Mutating a nanobody against a Burkholderiaceae protein

The target was the gamma-butyrobetaine hydroxylase-like N-terminal domain-containing protein from Burkholderiaceae.

Target sequence: MKWPSEVRLDRGARVLTLRWPDGNELTIGHAQLREACPCAECRRLRLGGDVVRAAQGLTVTDLQSMGYGMQIVFSDGHARGIYPWTYLAQLA

Starting nanobody, numbered sequentially along the chain: QVQLVESGGGLVQAGGSLRLSCAASRYTLSENATAWFRRAPGKEREFVAAINLRFGLTYYADSVKGRFTISRDHAKNTVSLQMNSLRPEDTAVYYCAIYPRGSGYIDIRNPNYWGQGTRVTVSA

The predicted pose of the binder on its target:
Amino acid sequence: MKWPSEVRLDRGARVLTLRWPDGNELTIGHAQLREACPCAECRRLRLGGDVVRAAQGLTVTDLQSMGYGMQIVFSDGHARGIYPWTYLAQLA
Amino acid sequence: QVQLVESGGGLVQAGGSLRLSCAASRYTLSENATAWFRRAPGKEREFVAAINLRFGLTYYADSVKGRFTISRDHAKNTVSLQMNSLRPEDTAVYYCAIYPRGSGYIDIRNPNYWGQGTRVTVSA
């Protein structure tokens, strides 16, 4: 499994940028990340037919690398999602 | 300066168990994600397991899921790896590492700190 070399958080532009050693770069919006949160609660909501929506102005406030991916903390207090690198690569 | 020390390695027969520990000086392990990696002879380091103690989140590589358990000993400020049903392919030097946390830039290639490693040998 290929891991990125760097992650850059830009709250002003509301984007997260991942860069891989091969030069590949991926930019994902903070709202997109929130709406795609893979935690059990958000998955349950989607299975029940609900739409997971990011509040207007939502940002990512903190990141915790987990080796295989990242835990992402959002400005609405949601922090339960761990995003594997393979999952993040699929969101682009 | 933060130092990580692994212990608990050794020689064990296939099917056996070992428990590894990772202790830190000048750092509280419960604040960041802590992980175990391993390096078999002639191979690159590979991820084994991680724990984020702040949120109680754990993750395992597929090759060890169901056999290995990562946990913390809060009283001793340690993170442990219980390894059951060991196989010869688990033979490696096992390292603990502390992962970065941040609100700007994170270099994923270089966890903040690594231990020196503890050797695990599983005989057939």

All structures here were modeled, and every effect on binding is a computed estimate that has not been checked by experiment.

1. The first design, Y99V with S103M, was predicted to be deleterious relative to the starting nanobody, which remained the parent sequence. In the binder's CDR3 loop, Tyr99 had lain against target Ser65, Met66 and Gly67 and made a backbone hydrogen bond to Gln64, while binder Ser103 only grazed the target. The mutant could not be placed reliably. Valine may have been too short to cover that patch, although either mutation could have been responsible.

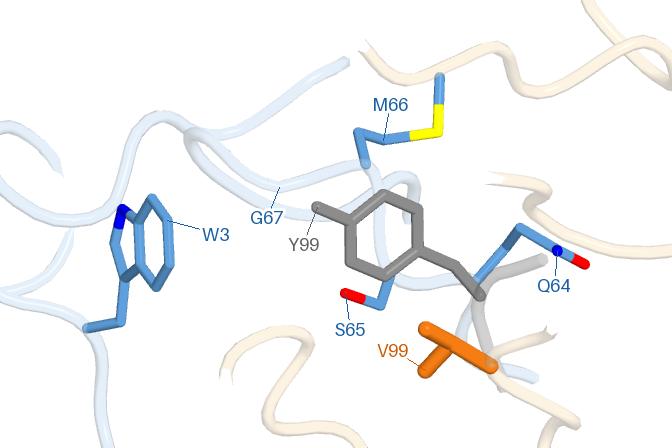
Y99V beside target Trp3 and Gln64 to Gly67, with the old side chain in gray, the new one in orange and target residues in blue. Here and below, any dashes link polar atoms that lie close in one sampled model; the text follows the consensus of the predictions, so the two can differ.

2. P100E and I106M, both in CDR3, were together predicted to be neutral and were not kept. Glu100 gave up proline's backbone hydrogen bonds to target Gln64 and Ser65. Met106 preserved isoleucine's contacts with target Val7 and Leu63 and also reached Ser65, while binder Arg109 gained contacts with target Trp3 and Pro21. The gains and losses may have canceled out.

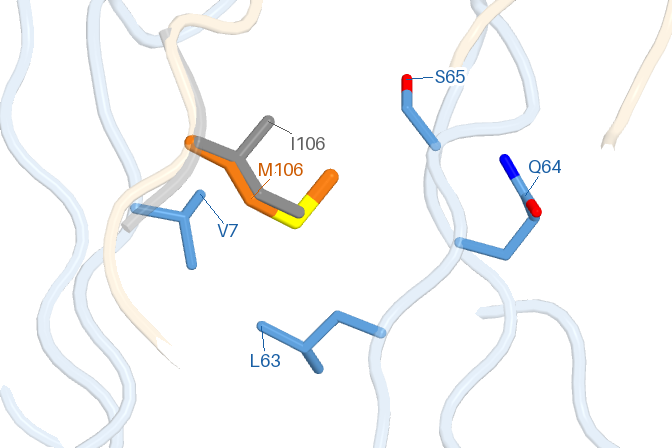
I106M with target Val7, Leu63, Gln64 and Ser65.

3. Combining F55S with D107V was predicted to be deleterious. Phe55, in CDR2, had rested on target Gln71 and Ala79, whereas Asp107, in CDR3, only brushed target Ser5. No dependable model of the complex emerged. Serine offers much less packing surface than phenylalanine, but removing the aspartate could also have unsettled CDR3.

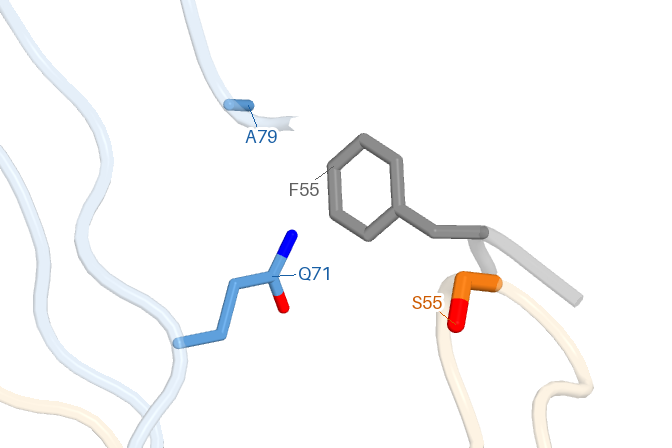
F55S near target Gln71 and Ala79.

4. A design carrying F55L, G102S and N110R was predicted to be beneficial and became the parent sequence. Leu55 still met target Gln71, though no longer Ala79. Ser102 kept glycine's backbone hydrogen bond with target Leu63, binder Ile106 gained contact with target Ser65, and position 110 made no lasting contact before or after. These small shifts do not explain the gain. One possibility is that serine, being less flexible than glycine, steadied the loop in its bound shape.

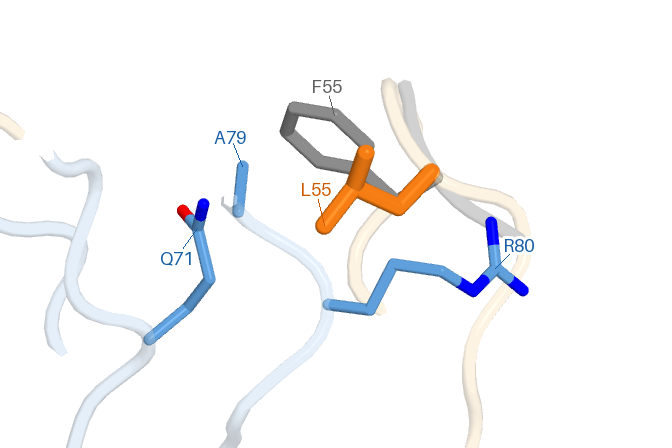
F55L near target Gln71, Ala79 and Arg80.

5. The mutations A33S, L53V and D107T were predicted to be strongly deleterious. Ala33, in CDR1, had sat against target Gln64 and Met66, where a hydroxyl might be hard to accommodate. Binder Leu53 had no persistent target contact, and binder Asp107 very little. With no trustworthy placement for the mutant, the cause stayed unresolved.

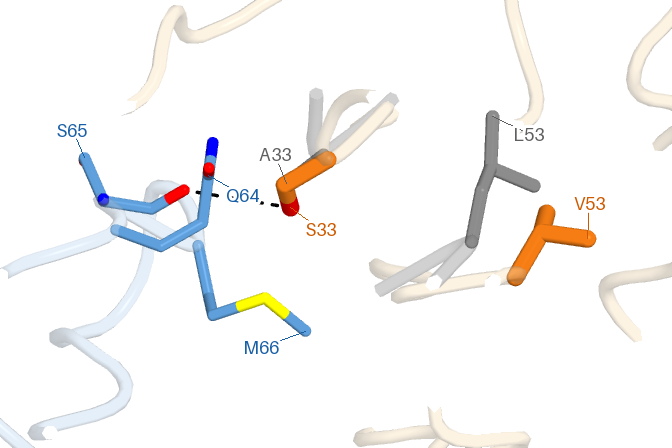
A33S and L53V with target Gln64, Ser65 and Met66.

6. Pairing Y99H with Y105N was predicted to be deleterious. Two large CDR3 rings were replaced at once: Tyr99 had covered target Ser65 and Gly67, and Tyr105 had lain along target Glu6 and Arg8, hydrogen bonding to the glutamate. The new contacts could not be modeled with confidence, but histidine, like valine earlier, may have supplied too little surface at position 99.

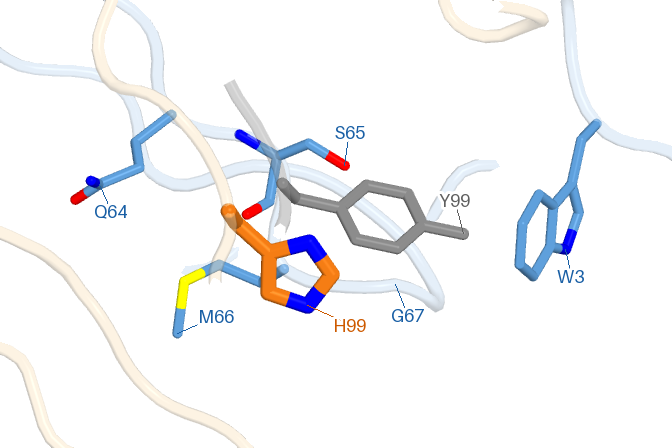
Y99H beside target Trp3 and Gln64 to Gly67.

7. For L55F with D107K, the predicted effect was deleterious. Leu55 had touched target Gln71, and the mutant found no convincing binding position. Phenylalanine had been accommodated in the starting nanobody, so suspicion fell on Lys107. Designs 3, 5 and 7 all replaced binder Asp107 and all lost a defined binding mode, suggesting that it supported the shape of CDR3 despite hardly meeting the target. It was never mutated alone, however.

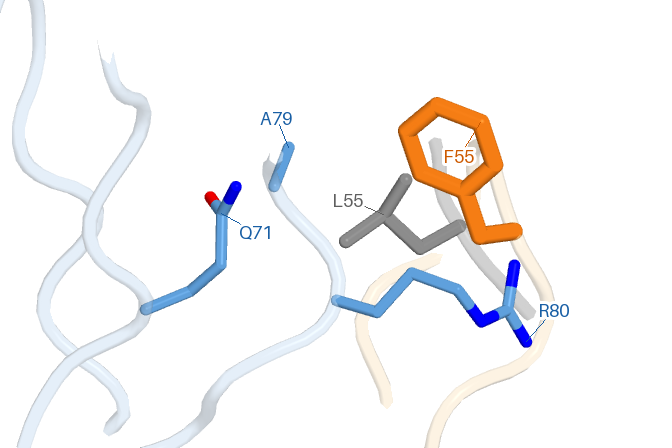
L55F overlaid on the parent's pose, near target Gln71, Ala79 and Arg80.

8. Together, A50V and Y99W were predicted to be strongly beneficial, and both entered the parent sequence. In CDR2, Ala50 had contacted target Tyr68, and valine reached Met66 as well. Trp99 retained the backbone hydrogen bond to target Gln64 and added Met66 to the Ser65 and Gly67 that tyrosine had covered. Both larger side chains thus converged on one methionine, plausibly burying this hydrophobic patch more fully. Binder Ile108 and Arg109 also gained contacts with target Trp3, while binder Ala33, Phe37 and Phe47 gave up some packing.

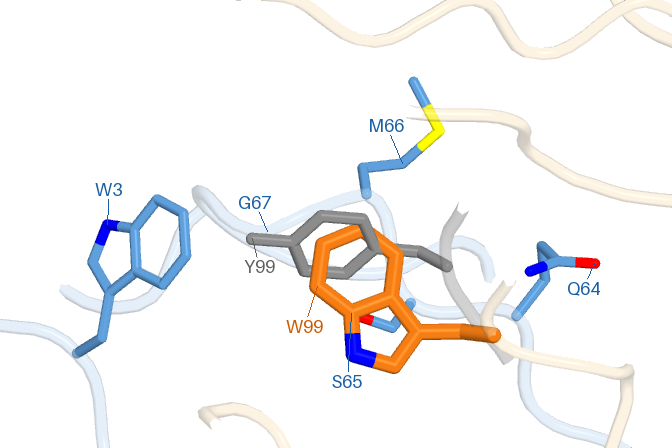
Y99W beside target Trp3 and Gln64 to Gly67.

9. G104L plus R109D was predicted to be strongly deleterious. Leu104 maintained glycine's backbone hydrogen bond with target Leu9. Arg109 had bonded to the backbone of target Trp3 and stretched across Ser5 and Pro21; the shorter aspartate still bonded to Trp3 but lost that packing. Farther away, binder Asn52 lost its hydrogen bond to target Gln71, and binder Trp99 left target Met66, suggesting that one or both mutations had shifted the wider interface.

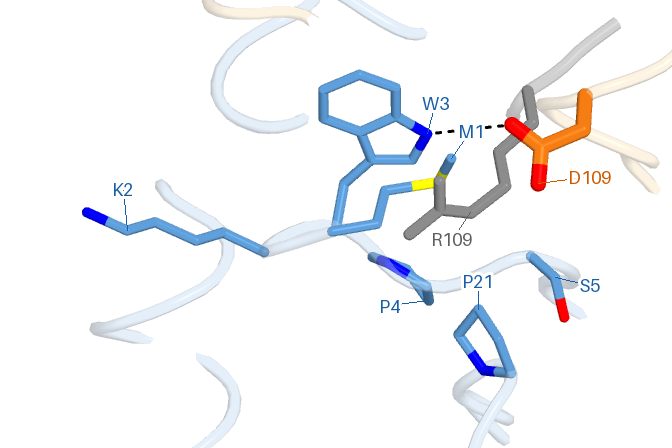
R109D with target Met1 to Ser5 and Pro21.

10. The prediction for N52Q, W99M and S102R was strongly deleterious. Gln52, in CDR2, stayed against target Met66 and Gln71 but lacked asparagine's hydrogen bond to the latter, perhaps because the extra carbon misplaced the amide. Met99 held on to target Gln64 and Ser65 but lost Met66 and Gly67, as might be expected when a narrow chain replaces a broad ring. Arg102 preserved the backbone bond with target Leu63, so the more visible losses lay at the other two sites.

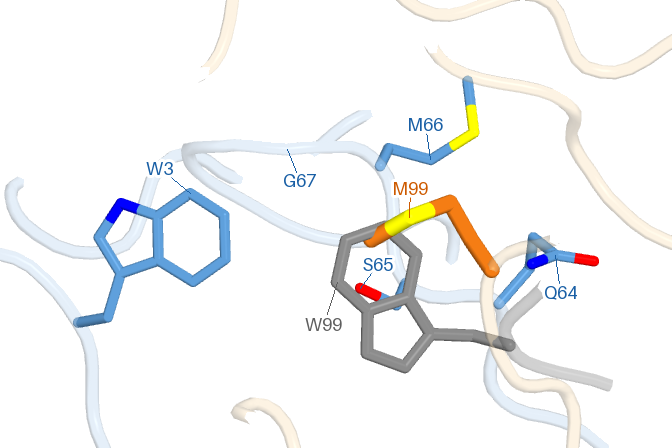
W99M beside target Trp3 and Gln64 to Gly67.

11. Introducing E31H, L57Q and Y59L was predicted to be strongly deleterious. In CDR2, Leu57 had made a hydrophobic contact with target Ile82, and Tyr59 had leaned on target Tyr68. Gln57 instead hydrogen bonded to that tyrosine, Leu59 met target Met1, and His31 lost a marginal contact with target Gln64. Binder Asn52 also lost its bond to target Gln71. The new polar contact apparently could not make up for what was given away.

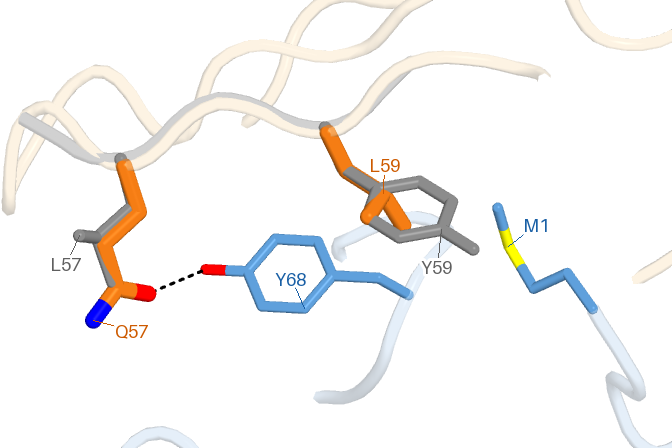
Y59L and L57Q near target Met1 and Tyr68, with the parent binder overlaid on the new pose.

12. The design with N32H, W99N and R109F was predicted to be strongly deleterious. It removed both the indole covering target Ser65 to Gly67 and the arginine bonded to target Trp3, whereas binder Asn32 had only skimmed target Gln64. The modeled complex was too uncertain to interpret, but the outcome matched those of other designs that shrank residue 99.

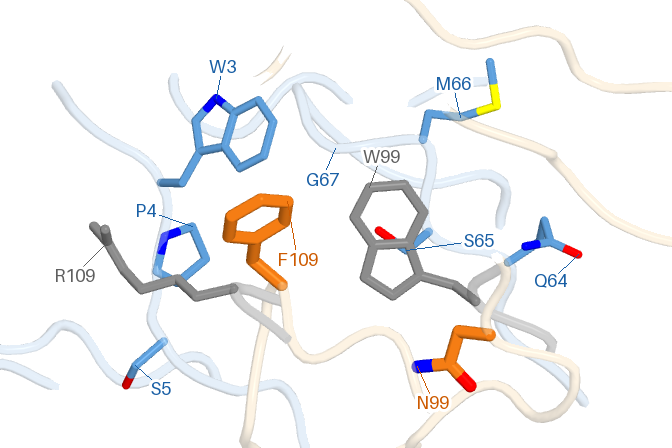
R109F and W99N overlaid on the parent's pose, with target Trp3 to Ser5 and Gln64 to Gly67.

13. V50S, S103F and I106L were jointly predicted to be strongly deleterious. Ser50 scarcely reached target Met66 and Tyr68, which valine had covered, and binder Trp99 also lost that methionine. Phe103 gained packing against target Asp62, while Leu106 kept the backbone bond with target Val7 but moved its side chain from Leu63 to Ser65. Uncovering hydrophobic target surface was a plausible cause, though no single mutation could be blamed.

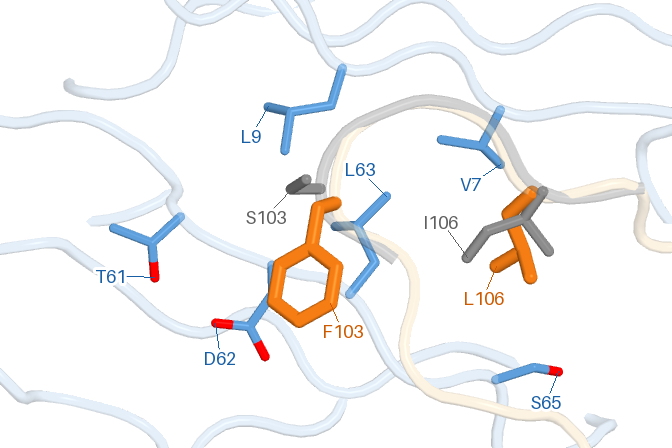
I106L and S103F with target Val7, Leu9, Asp62, Leu63 and Ser65.

14. With R101S and R109Y, the predicted effect was strongly deleterious. Arg101 had only loosely approached target Asp62 and its neighbors, and Ser101 formed a hydrogen bond to target Gln64. Tyr109 retained arginine's contacts with target Trp3 and Ser5 but not Pro21. These modest changes hardly account for so large an effect. Losing two positive charges, one of them near the acidic Asp62, may have contributed.

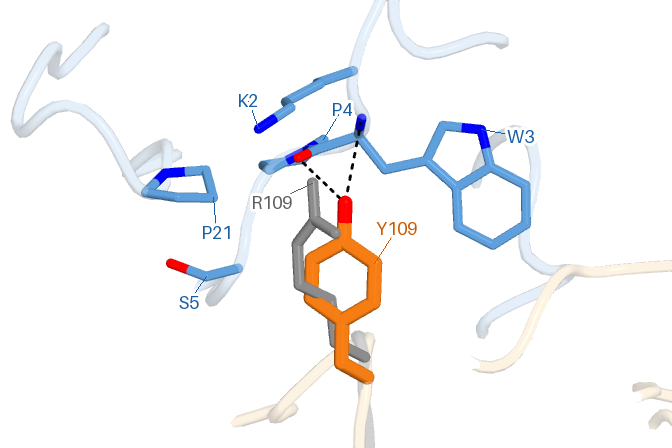
R109Y with target Lys2 to Ser5 and Pro21.

15. Restoring two starting residues through W99Y and S102G was predicted to be deleterious. Tyr99 contacted the same target stretch as tryptophan, Gln64 to Gly67, and Gly102 kept the backbone bond with target Leu63. Binder Pro100 gained contacts, but binder Phe47 and Ile108 parted from target Trp3, and binder Tyr105 from target Arg8. A larger ring, a stiffer loop or both may have favored the parent even though the direct partners were unchanged.

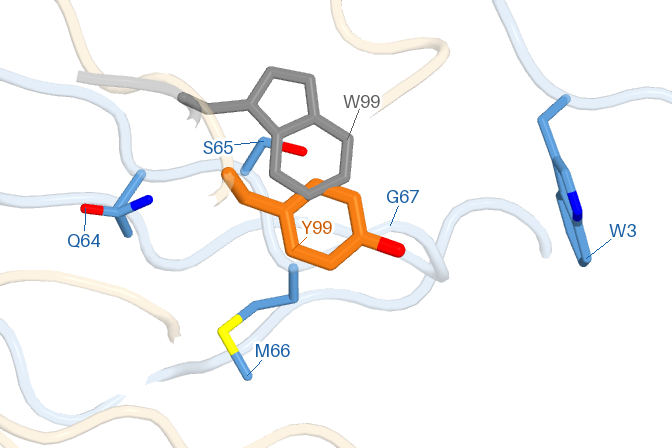
W99Y beside target Trp3 and Gln64 to Gly67.

16. The pair N32S and Y105T was predicted to be beneficial and was carried into the parent sequence. Ser32, like asparagine, only grazed target Gln64. Thr105 stayed against target Glu6 but lost tyrosine's hydrogen bond to it and the contact with Arg8, while binder Trp99 gained contact with target Trp3. The local contacts do not explain the improvement. Threonine favors extended backbones, which may have suited a segment running alongside a target strand.

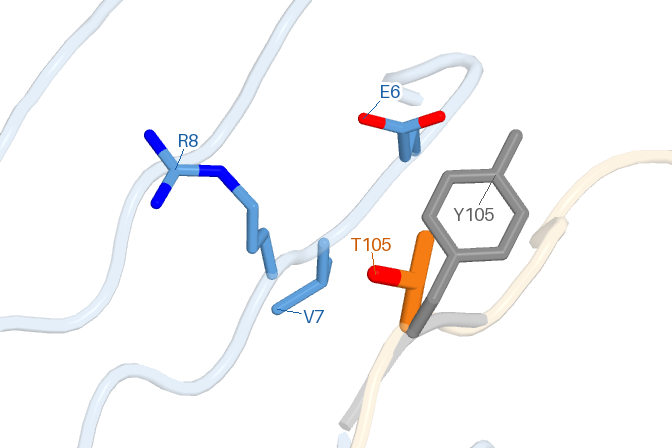
Y105T with target Glu6, Val7 and Arg8.

17. Reverting three positions with S32N, S102G and T105Y was predicted to be strongly deleterious. Ser102 had bonded to the backbone of target Leu63 and Thr105 had touched target Glu6, but the mutant had no reliable placement. This sequence differed from design 8 only by Gly102, which supported a role for the serine. Because glycine had made the same backbone bond in other designs, that role was probably conformational.

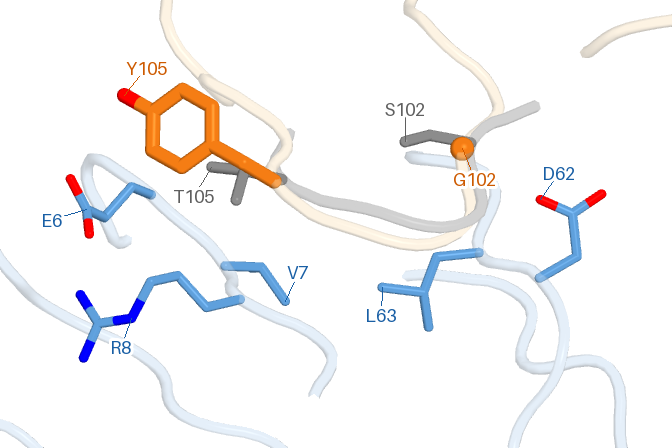
T105Y and S102G with target Glu6 to Arg8, Asp62 and Leu63.

18. S103N combined with R109S was predicted to be deleterious. Asn103 remained as peripheral as serine had been. Ser109 removed a positive charge that had sat close to target Lys2, but it also forfeited arginine's hydrogen bond to target Trp3 and its packing against Trp3, Ser5 and Pro21. The long side chain's contacts seemed to be worth more than relief from the repulsion.

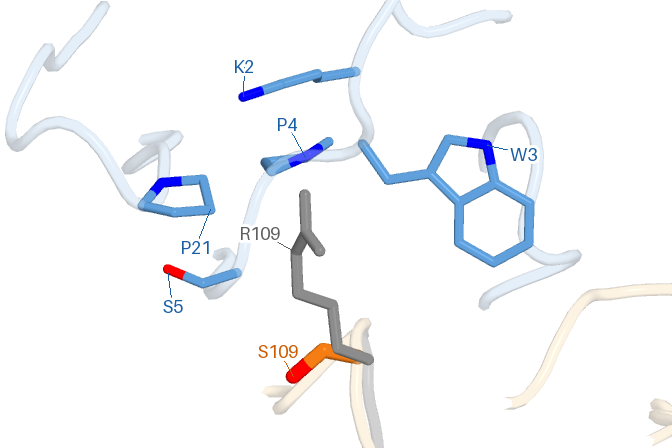
R109S with target Lys2 to Ser5 and Pro21.

The best sequence overall was design 16, whose accumulated mutations N32S, A50V, F55L, Y99W, G102S, Y105T and N110R were together predicted to be strongly beneficial relative to the start.

Final nanobody: QVQLVESGGGLVQAGGSLRLSCAASRYTLSESATAWFRRAPGKEREFVAVINLRLGLTYYADSVKGRFTISRDHAKNTVSLQMNSLRPEDTAVYYCAIWPRSSGTIDIRRPNYWGQGTRVTVSA

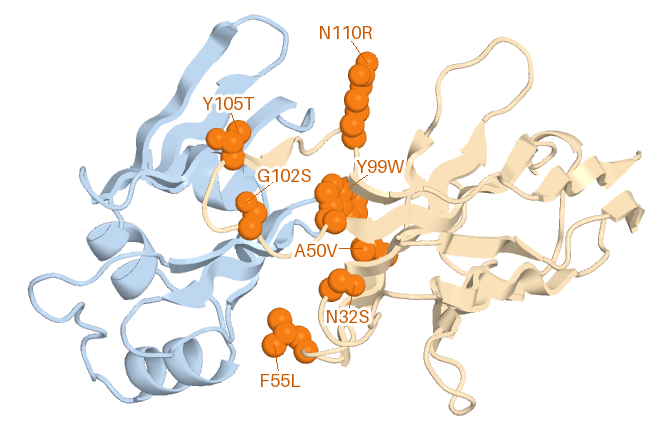
The whole final complex, with the target in pale blue, the binder in pale orange and side chains that differ from the start as orange spheres.

Against this target, the predictions favored a CDR3 that pairs backbone to backbone with the target's strands, joining binder residues 102, 104, 106 and 108 to target Leu63, Leu9, Val7 and Ser5, respectively. Hydrophobic side chains reinforced that pairing, with binder Ile106 on target Leu63 and binder Ile108 among target Trp3, Pro4, Val7 and Trp85. Serine at 102 and threonine at 105 were part of the preferred loop, possibly for the shape they gave it.

Around target Met66 and Tyr68, the predictions favored nonpolar cover from the binder: a broad tryptophan at 99, valine at 50 and an aromatic ring at 59. Nearby, the best design used leucines at 55 and 57 against target Ile82, and the short amide of Asn52 to bond with target Gln71. Near the target's N terminus, the preferred residue was a long arginine at binder position 109.

The changes to avoid, on these predictions, were shrinking binder residue 99, making 50, 55 or 57 polar, returning 102 to glycine, and replacing Arg101, Asp107 or Arg109. Since the mutations were made in groups, most of these preferences remain inferences about individual positions.